Researcher: The target is a periplasmic heavy metal sensor: MHAFLALCLLLFCATDAPAQSPYAGEEQRRIKSLSPERIEALEAGHGLGYAKAAELNGYPGPRHVLDLADELSLSERQRARTQALFESMQARASELGRELIAAEAELDRAFAERKITSKRLGELLADSARIEGELRRVHLQAHLDQVEMLDEAQVAEYLRLRGYGKQAGAHSHQHQH

The starting design is a 68-residue minibinder: MTPEELRKTAREIREDIAKAEKLLARIEEIAGDPGKRDELLELVEIVDDFLFDAKHKNKQAYNALLAQ

Structure prediction before any mutation:
Amino acid sequence: MHAFLALCLLLFCATDAPAQSPYAGEEQRRIKSLSPERIEALEAGHGLGYAKAAELNGYPGPRHVLDLADELSLSERQRARTQALFESMQARASELGRELIAAEAELDRAFAERKITSKRLGELLADSARIEGELRRVHLQAHLDQVEMLDEAQVAEYLRLRGYGKQAGAHSHQHQH
Amino acid sequence: MTPEELRKTAREIREDIAKAEKLLARIEEIAGDPGKRDELLELVEIVDDFLFDAKHKNKQAYNALLAQ
Repeated sequence: MHAFLALCLLLFCATDAPAQSPYAGEEQRRIKSLSPERIEALEAGHGLGYAKAAELNGYPGPRHVLDLADELSLSERQRARTQALFESMQARASELGRELIAAEAELDRAFAERKITSKRLGELLADSARIEGELRRVHLQAHLDQVEMLDEAQVAEYLRLRGYGKQAGAHSHQHQH
Repeated sequence: MTPEELRKTAREIREDIAKAEKLLARIEEIAGDPGKRDELLELVEIVDDFLFDAKHKNKQAYNALLAQ
């Protein structure tokens, strides 16, 4: 009897579970499409990758410019302007993040209550798409505003420090003695 | 910076740290699960953002106190 139970446990533990949904466990969430962690980040106004098109194409953002302020030799005026830009961006992103969470909650509720129709689905998705577009605009616009506050040397140094890599210094020998 | 503003700032920093700590606990829980790689990447990025927010607020408080 004990060996049979142990064998059953071993066979169950040894089985591959490829049929289990990658969503398994997420049905317990309040808003099933949003992790609790993503909800907190949206409420805090975090970037969540929304500005990658700017960042990865040579448009510095205020968060990392503040982090590198000493290395970039920001003037007092540049620091103050960058801080104001960051705080304004984050406040607006936080407001829109809450709106997006509410829109996702409404979509989740409509499905949970089995009141969803094709017409209502289209309306809910149009709303969330508008909010998310505005949220992405806030982050991208902050990068546009930030780059105008920096000179060309500061932008080049930012790209180097962030590891965006076309560094001429890839050669191992820049001197011979 | 008034005492009330400084207390508010300290509370906000503590909230950021508490959120980062909760996320780090989640990372510890799922770190060994290869099916959670995308979740782990997102968690690490969100932790970085909360730590930055805390550090940024602390820098602003420090600078404000120096200016008094």

Modeller: All structures and binding effects discussed here are predicted, not measured.

Researcher: With the starting design as the template, what does L23R do in the binder's first helix?

Modeller: The modelled interface is essentially unchanged, so the template stays. Leu23 rests against target Glu37, whereas arginine forms salt bridges with target Glu37 and Glu40. Losses elsewhere may cancel that gain: binder Glu42 no longer pairs with target Arg38, and binder Ile46 leaves target Ala41 and Leu48.

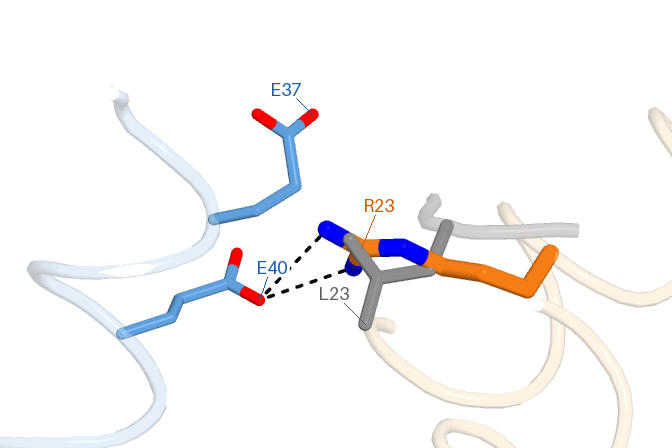
L23R, with the old side chain gray, the new one orange and target Glu37 and Glu40 blue. Throughout, dashed lines are the polar contacts of just the one model drawn; some don't hold up in repeat predictions, and the text doesn't count them.

Researcher: And D49G, in the second helix?

Modeller: The modelled interface improves, and this variant becomes the template. Asp49 lies against target His46 and forms a salt bridge with target Arg63, while glycine only grazes them. Fitting a side chain here may cost more than the charge pair returns.

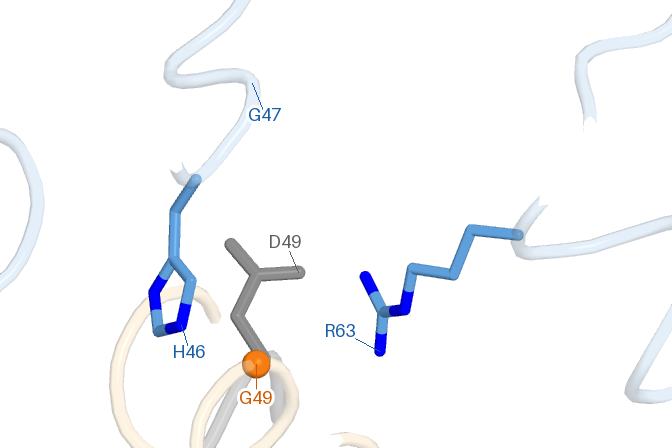
D49G beside target His46, Gly47 and Arg63.

Researcher: What about F52K, a turn further along?

Modeller: The modelled interface deteriorates sharply, so Phe52 stays. Its ring nestles among target Arg63, Leu66, Asp67 and Phe86. Lysine instead meets target His64 and brings its positive charge near target Arg162. Binder Asp48 also loses its hold on target Arg63, and binder His56 its hydrogen bond to target Glu87. Lost hydrophobic packing and charge repulsion probably both contribute.

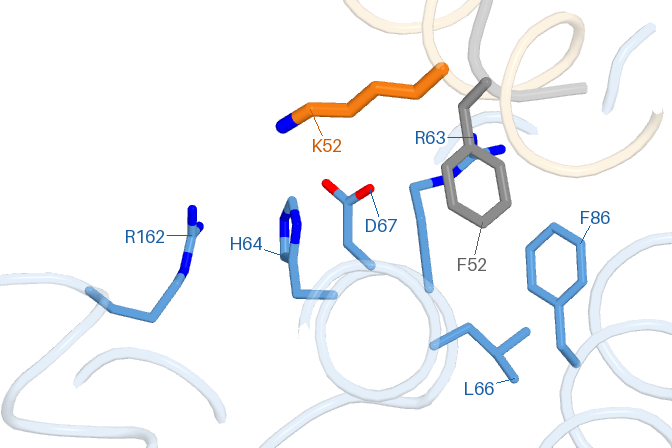
F52K with target Arg63, His64, Leu66, Asp67, Phe86 and Arg162.

Researcher: How does G49A+F52I fare?

Modeller: The modelled interface deteriorates greatly, and neither mutation is kept. The binder cannot be placed reliably, leaving its new contacts unknown. Alanine adds a methyl group near target His46 and Arg63, and isoleucine replaces a flat ring with a branched chain. Either or both could be responsible.

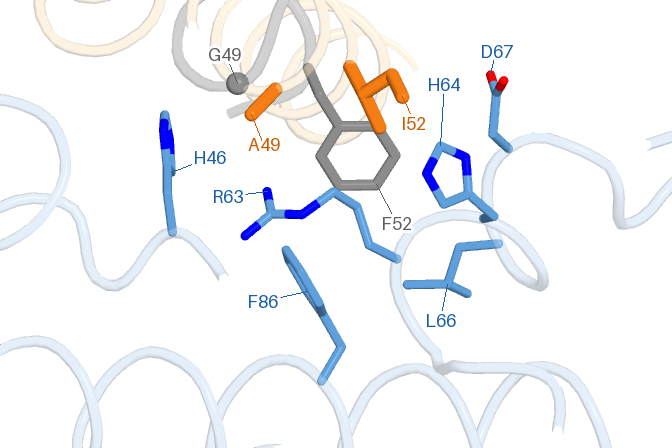
G49A+F52I with target His46, Arg63, Leu66 and Phe86.

Researcher: What happens with G49F alone?

Modeller: It brings a large deterioration of the modelled interface, and the template keeps glycine. No trustworthy bound arrangement emerges, so contacts cannot explain it. I suspect there is too little room for a ring beside target His46 and Arg63.

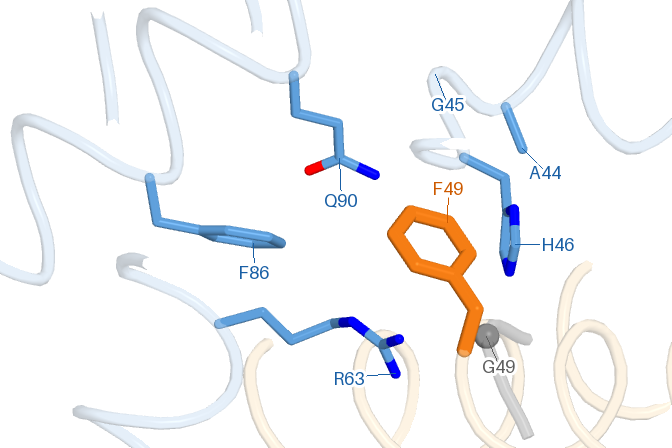
G49F near target Ala44, His46, Arg63 and Phe86.

Researcher: And I46K+Q60N, both in the second helix?

Modeller: This pair makes the modelled interface much worse and is dropped. Ile46 touches target Glu37, Ala41 and Leu48; lysine loses Leu48, and the salt bridge from binder Glu42 to target Arg38 disappears. Gln60 leans on target Gln83, while asparagine hydrogen-bonds to target Gln83 and Glu87. A charge on a partly hydrophobic patch is a plausible cause, though the two effects cannot be separated.

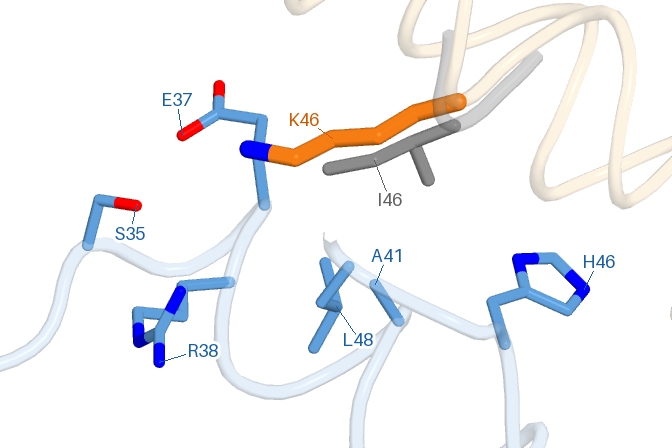
I46K with target Glu37, Arg38, Ala41 and Leu48.

Researcher: What does D48G do in the same helix?

Modeller: The modelled interface holds about level, leaving the template as it is. Glycine gives up the aspartate's salt bridge to target Arg63 but preserves the backbone hydrogen bond to it. A new salt bridge between binder Lys55 and target Asp67 may compensate.

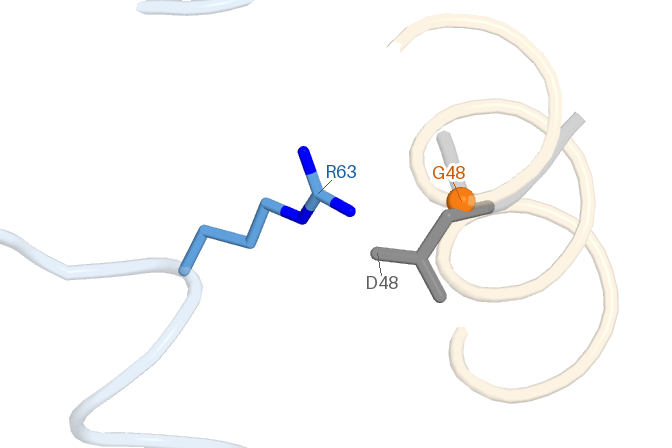
D48G beside target Arg63.

Researcher: Back in the first helix, what about R26Y?

Modeller: There is no appreciable change in the modelled interface, and Arg26 stays. Arginine only brushes target Glu37, whereas the tyrosine ring settles against it. That extra contact apparently adds little.

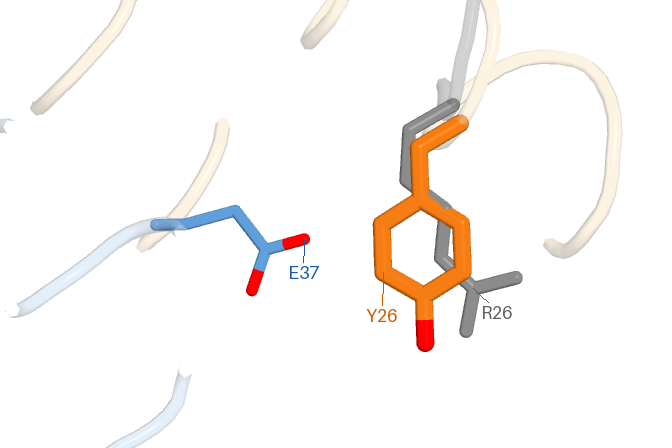
R26Y beside target Glu37.

Researcher: And E12Q, earlier in that helix?

Modeller: The modelled interface is much the same, so the mutation is not carried forward. Neither glutamate nor glutamine makes lasting contact with the target, which probably explains why removing the charge matters so little.

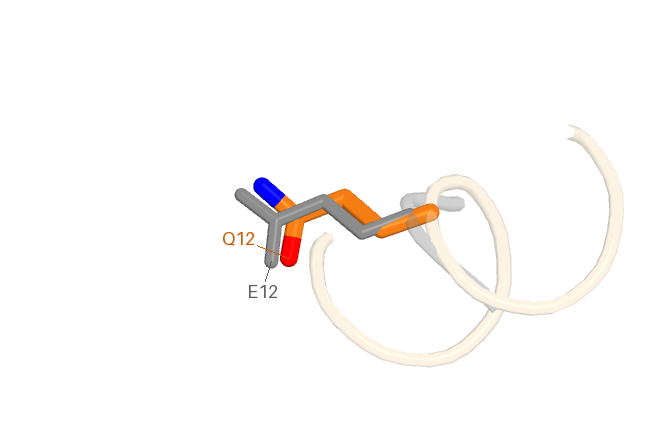
E12Q, with no target residue close enough to draw.

Researcher: What comes of D53Y, in the second helix?

Modeller: The modelled interface deteriorates, and Asp53 remains. Aspartate hydrogen-bonds to target His46 and Gln90. Tyrosine instead bonds to the backbone of target Ala44 and presses against target Ala44, His46, Phe86 and Gln90. Binder Lys55 gains a salt bridge to target Asp67, while binder His56 loses its hydrogen bond to target Glu87. Broader contact seems a poor substitute for the original polar bonds.

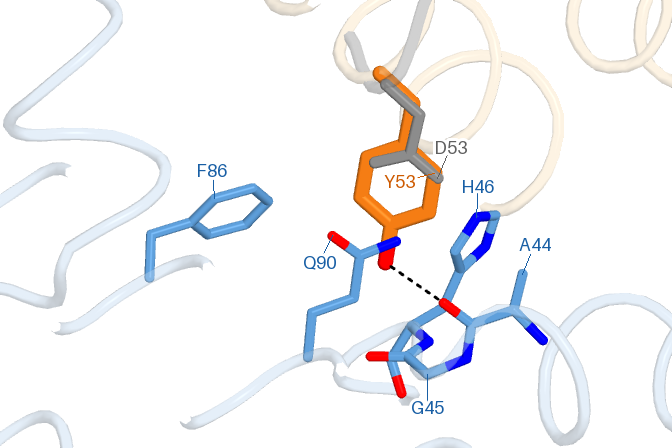
D53Y with target Ala44, His46, Phe86 and Gln90.

Researcher: And D53L?

Modeller: Leucine also worsens the modelled interface and is set aside. It lies against target His46 and Phe86, but its side chain cannot hydrogen-bond. Although binder Phe50 gains a backbone hydrogen bond to target His46, both replacements suggest that the aspartate's bonds are worth more than added packing.

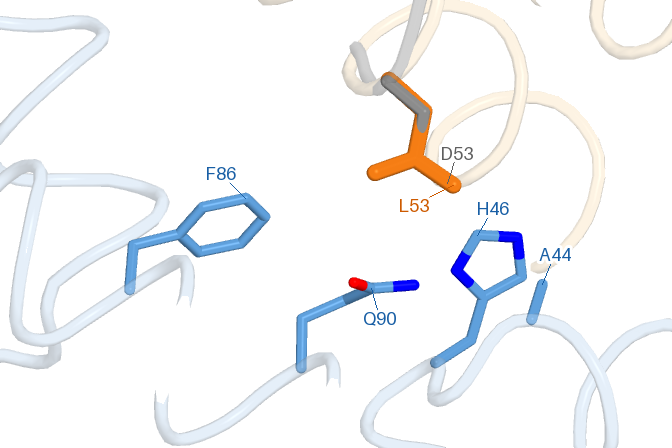
D53L with target Ala44, His46, Phe86 and Gln90.

Researcher: How about R26W+F52M, one in each helix?

Modeller: With these, the modelled interface deteriorates, so the template is unchanged. Tryptophan lacks even the arginine's light touch on target Glu37. Methionine keeps target Arg63 and Asp67 and adds His64, but loses Leu66 and Phe86. Binder Asp48 releases target Arg63, which pairs with binder Asp53, and binder Lys55 pairs with target Asp67. The lost hydrophobic contacts echo F52K, though neither mutation is isolated here.

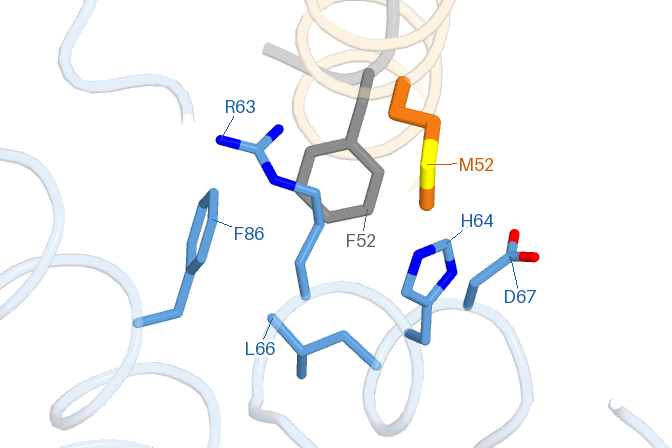
F52M with target Arg63, His64, Leu66, Asp67 and Phe86.

Researcher: What does L23A do?

Modeller: It improves the modelled interface and joins D49G in the template. Alanine scarcely reaches target Glu37, where leucine rests. Meanwhile, binder Lys22 gains packing against target Glu40, and binder Phe50 against target Ala41, although binder Glu39 approaches the similarly charged target Glu26. A small side chain may let the neighbours settle in a way that leucine and arginine do not.

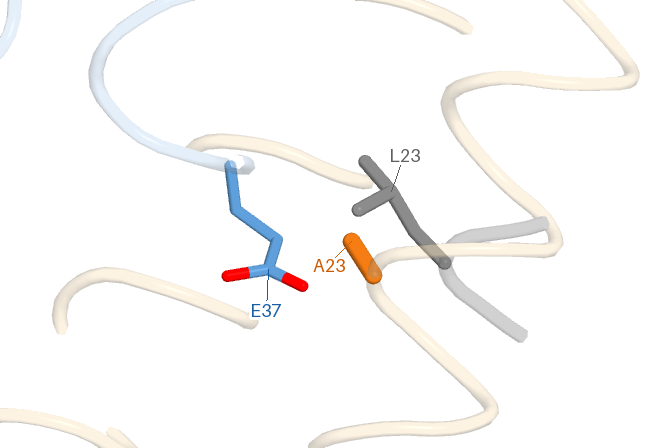
L23A beside target Glu37.

Researcher: And G49Y on that template?

Modeller: The modelled interface deteriorates severely, so Gly49 is retained. Tyrosine presses on target His46 and Arg63, which glycine hardly meets. Those contacts alone do not explain the loss, but crowding would fit the results with aspartate and phenylalanine too.

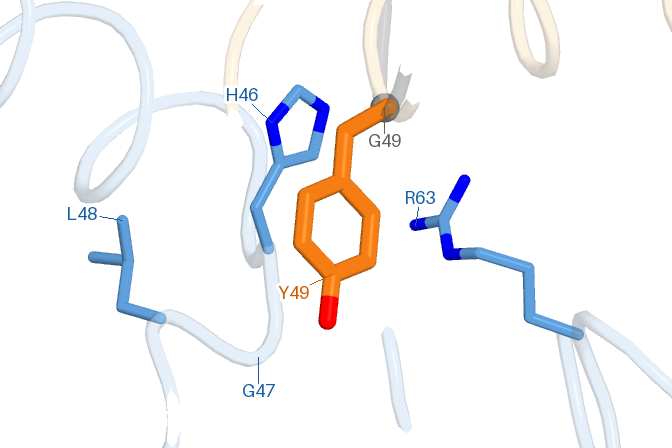
G49Y with target His46, Gly47, Leu48 and Arg63.

Researcher: What about K22R+H56Y?

Modeller: Together they improve the modelled interface, and both enter the template. In the first helix, arginine keeps the lysine's salt bridge to target Glu40, without its packing. In the second, tyrosine preserves the histidine's contact with target Phe86 and hydrogen bond to target Glu87, while trading packing on target Gln83 for Leu66 and Glu87. The larger ring may cover the hydrophobic patch better, but the credit belongs to the pair.

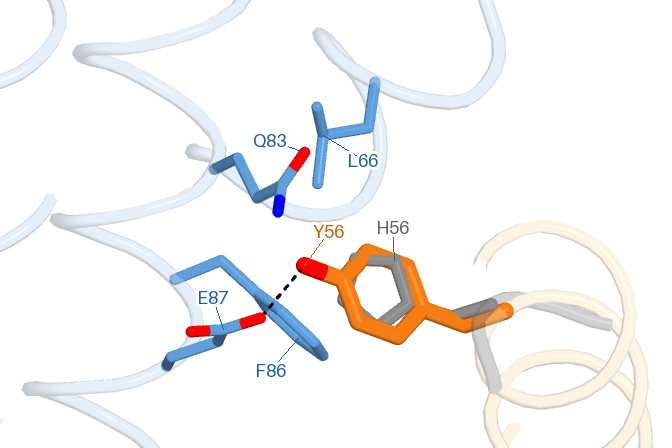
H56Y with target Leu66, Gln83, Phe86 and Glu87.

Researcher: Which design is best overall?

Modeller: The one carrying K22R+L23A+D49G+H56Y, whose interface is confidently modelled and predicted to be far better than the starting one. Its sequence is: MTPEELRKTAREIREDIAKAERALARIEEIAGDPGKRDELLELVEIVDGFLFDAKYKNKQAYNALLAQ

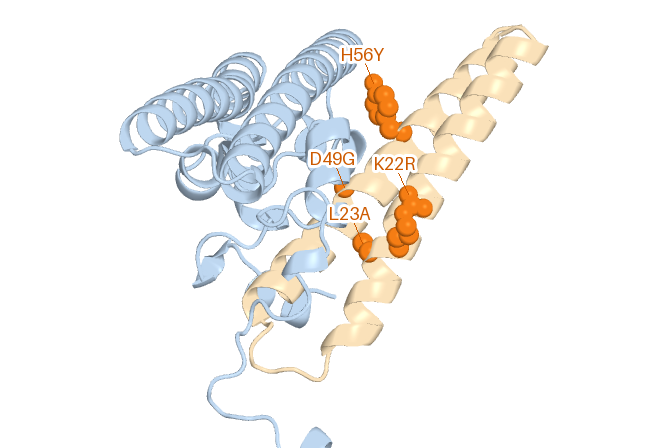
The final complex, with the target pale blue, the binder pale orange and side chains that differ from the start as orange spheres.

Researcher: What does this target want from a binder?

Modeller: The predictions favor an interface carried mainly by the binder's second helix. Hydrophobic Ile46 covers target Ala41 and Leu48, and Phe50, never varied, lies across target Glu40, Ala41, Ala44 and His46. Aromatic Phe52 and Tyr56 share target Leu66 and Phe86, although the support for Tyr56 comes only alongside Arg22.

Around that packing, they favor a short hydrogen-bonding side chain, binder Asp53, facing target His46 and Gln90. Binder Arg22, Glu42 and Asp48 form salt bridges with target Glu40, Arg38 and Arg63 respectively, though the Asp48 side chain appears dispensable.

They also favor small residues at two binder positions: alanine at 23 and glycine at 49. The changes to avoid are rings at 49, lysine at 52 and bulky replacements for Asp53. On the weaker evidence of paired mutations, lysine at 46 and other nonaromatic residues at 52 also look unfavorable.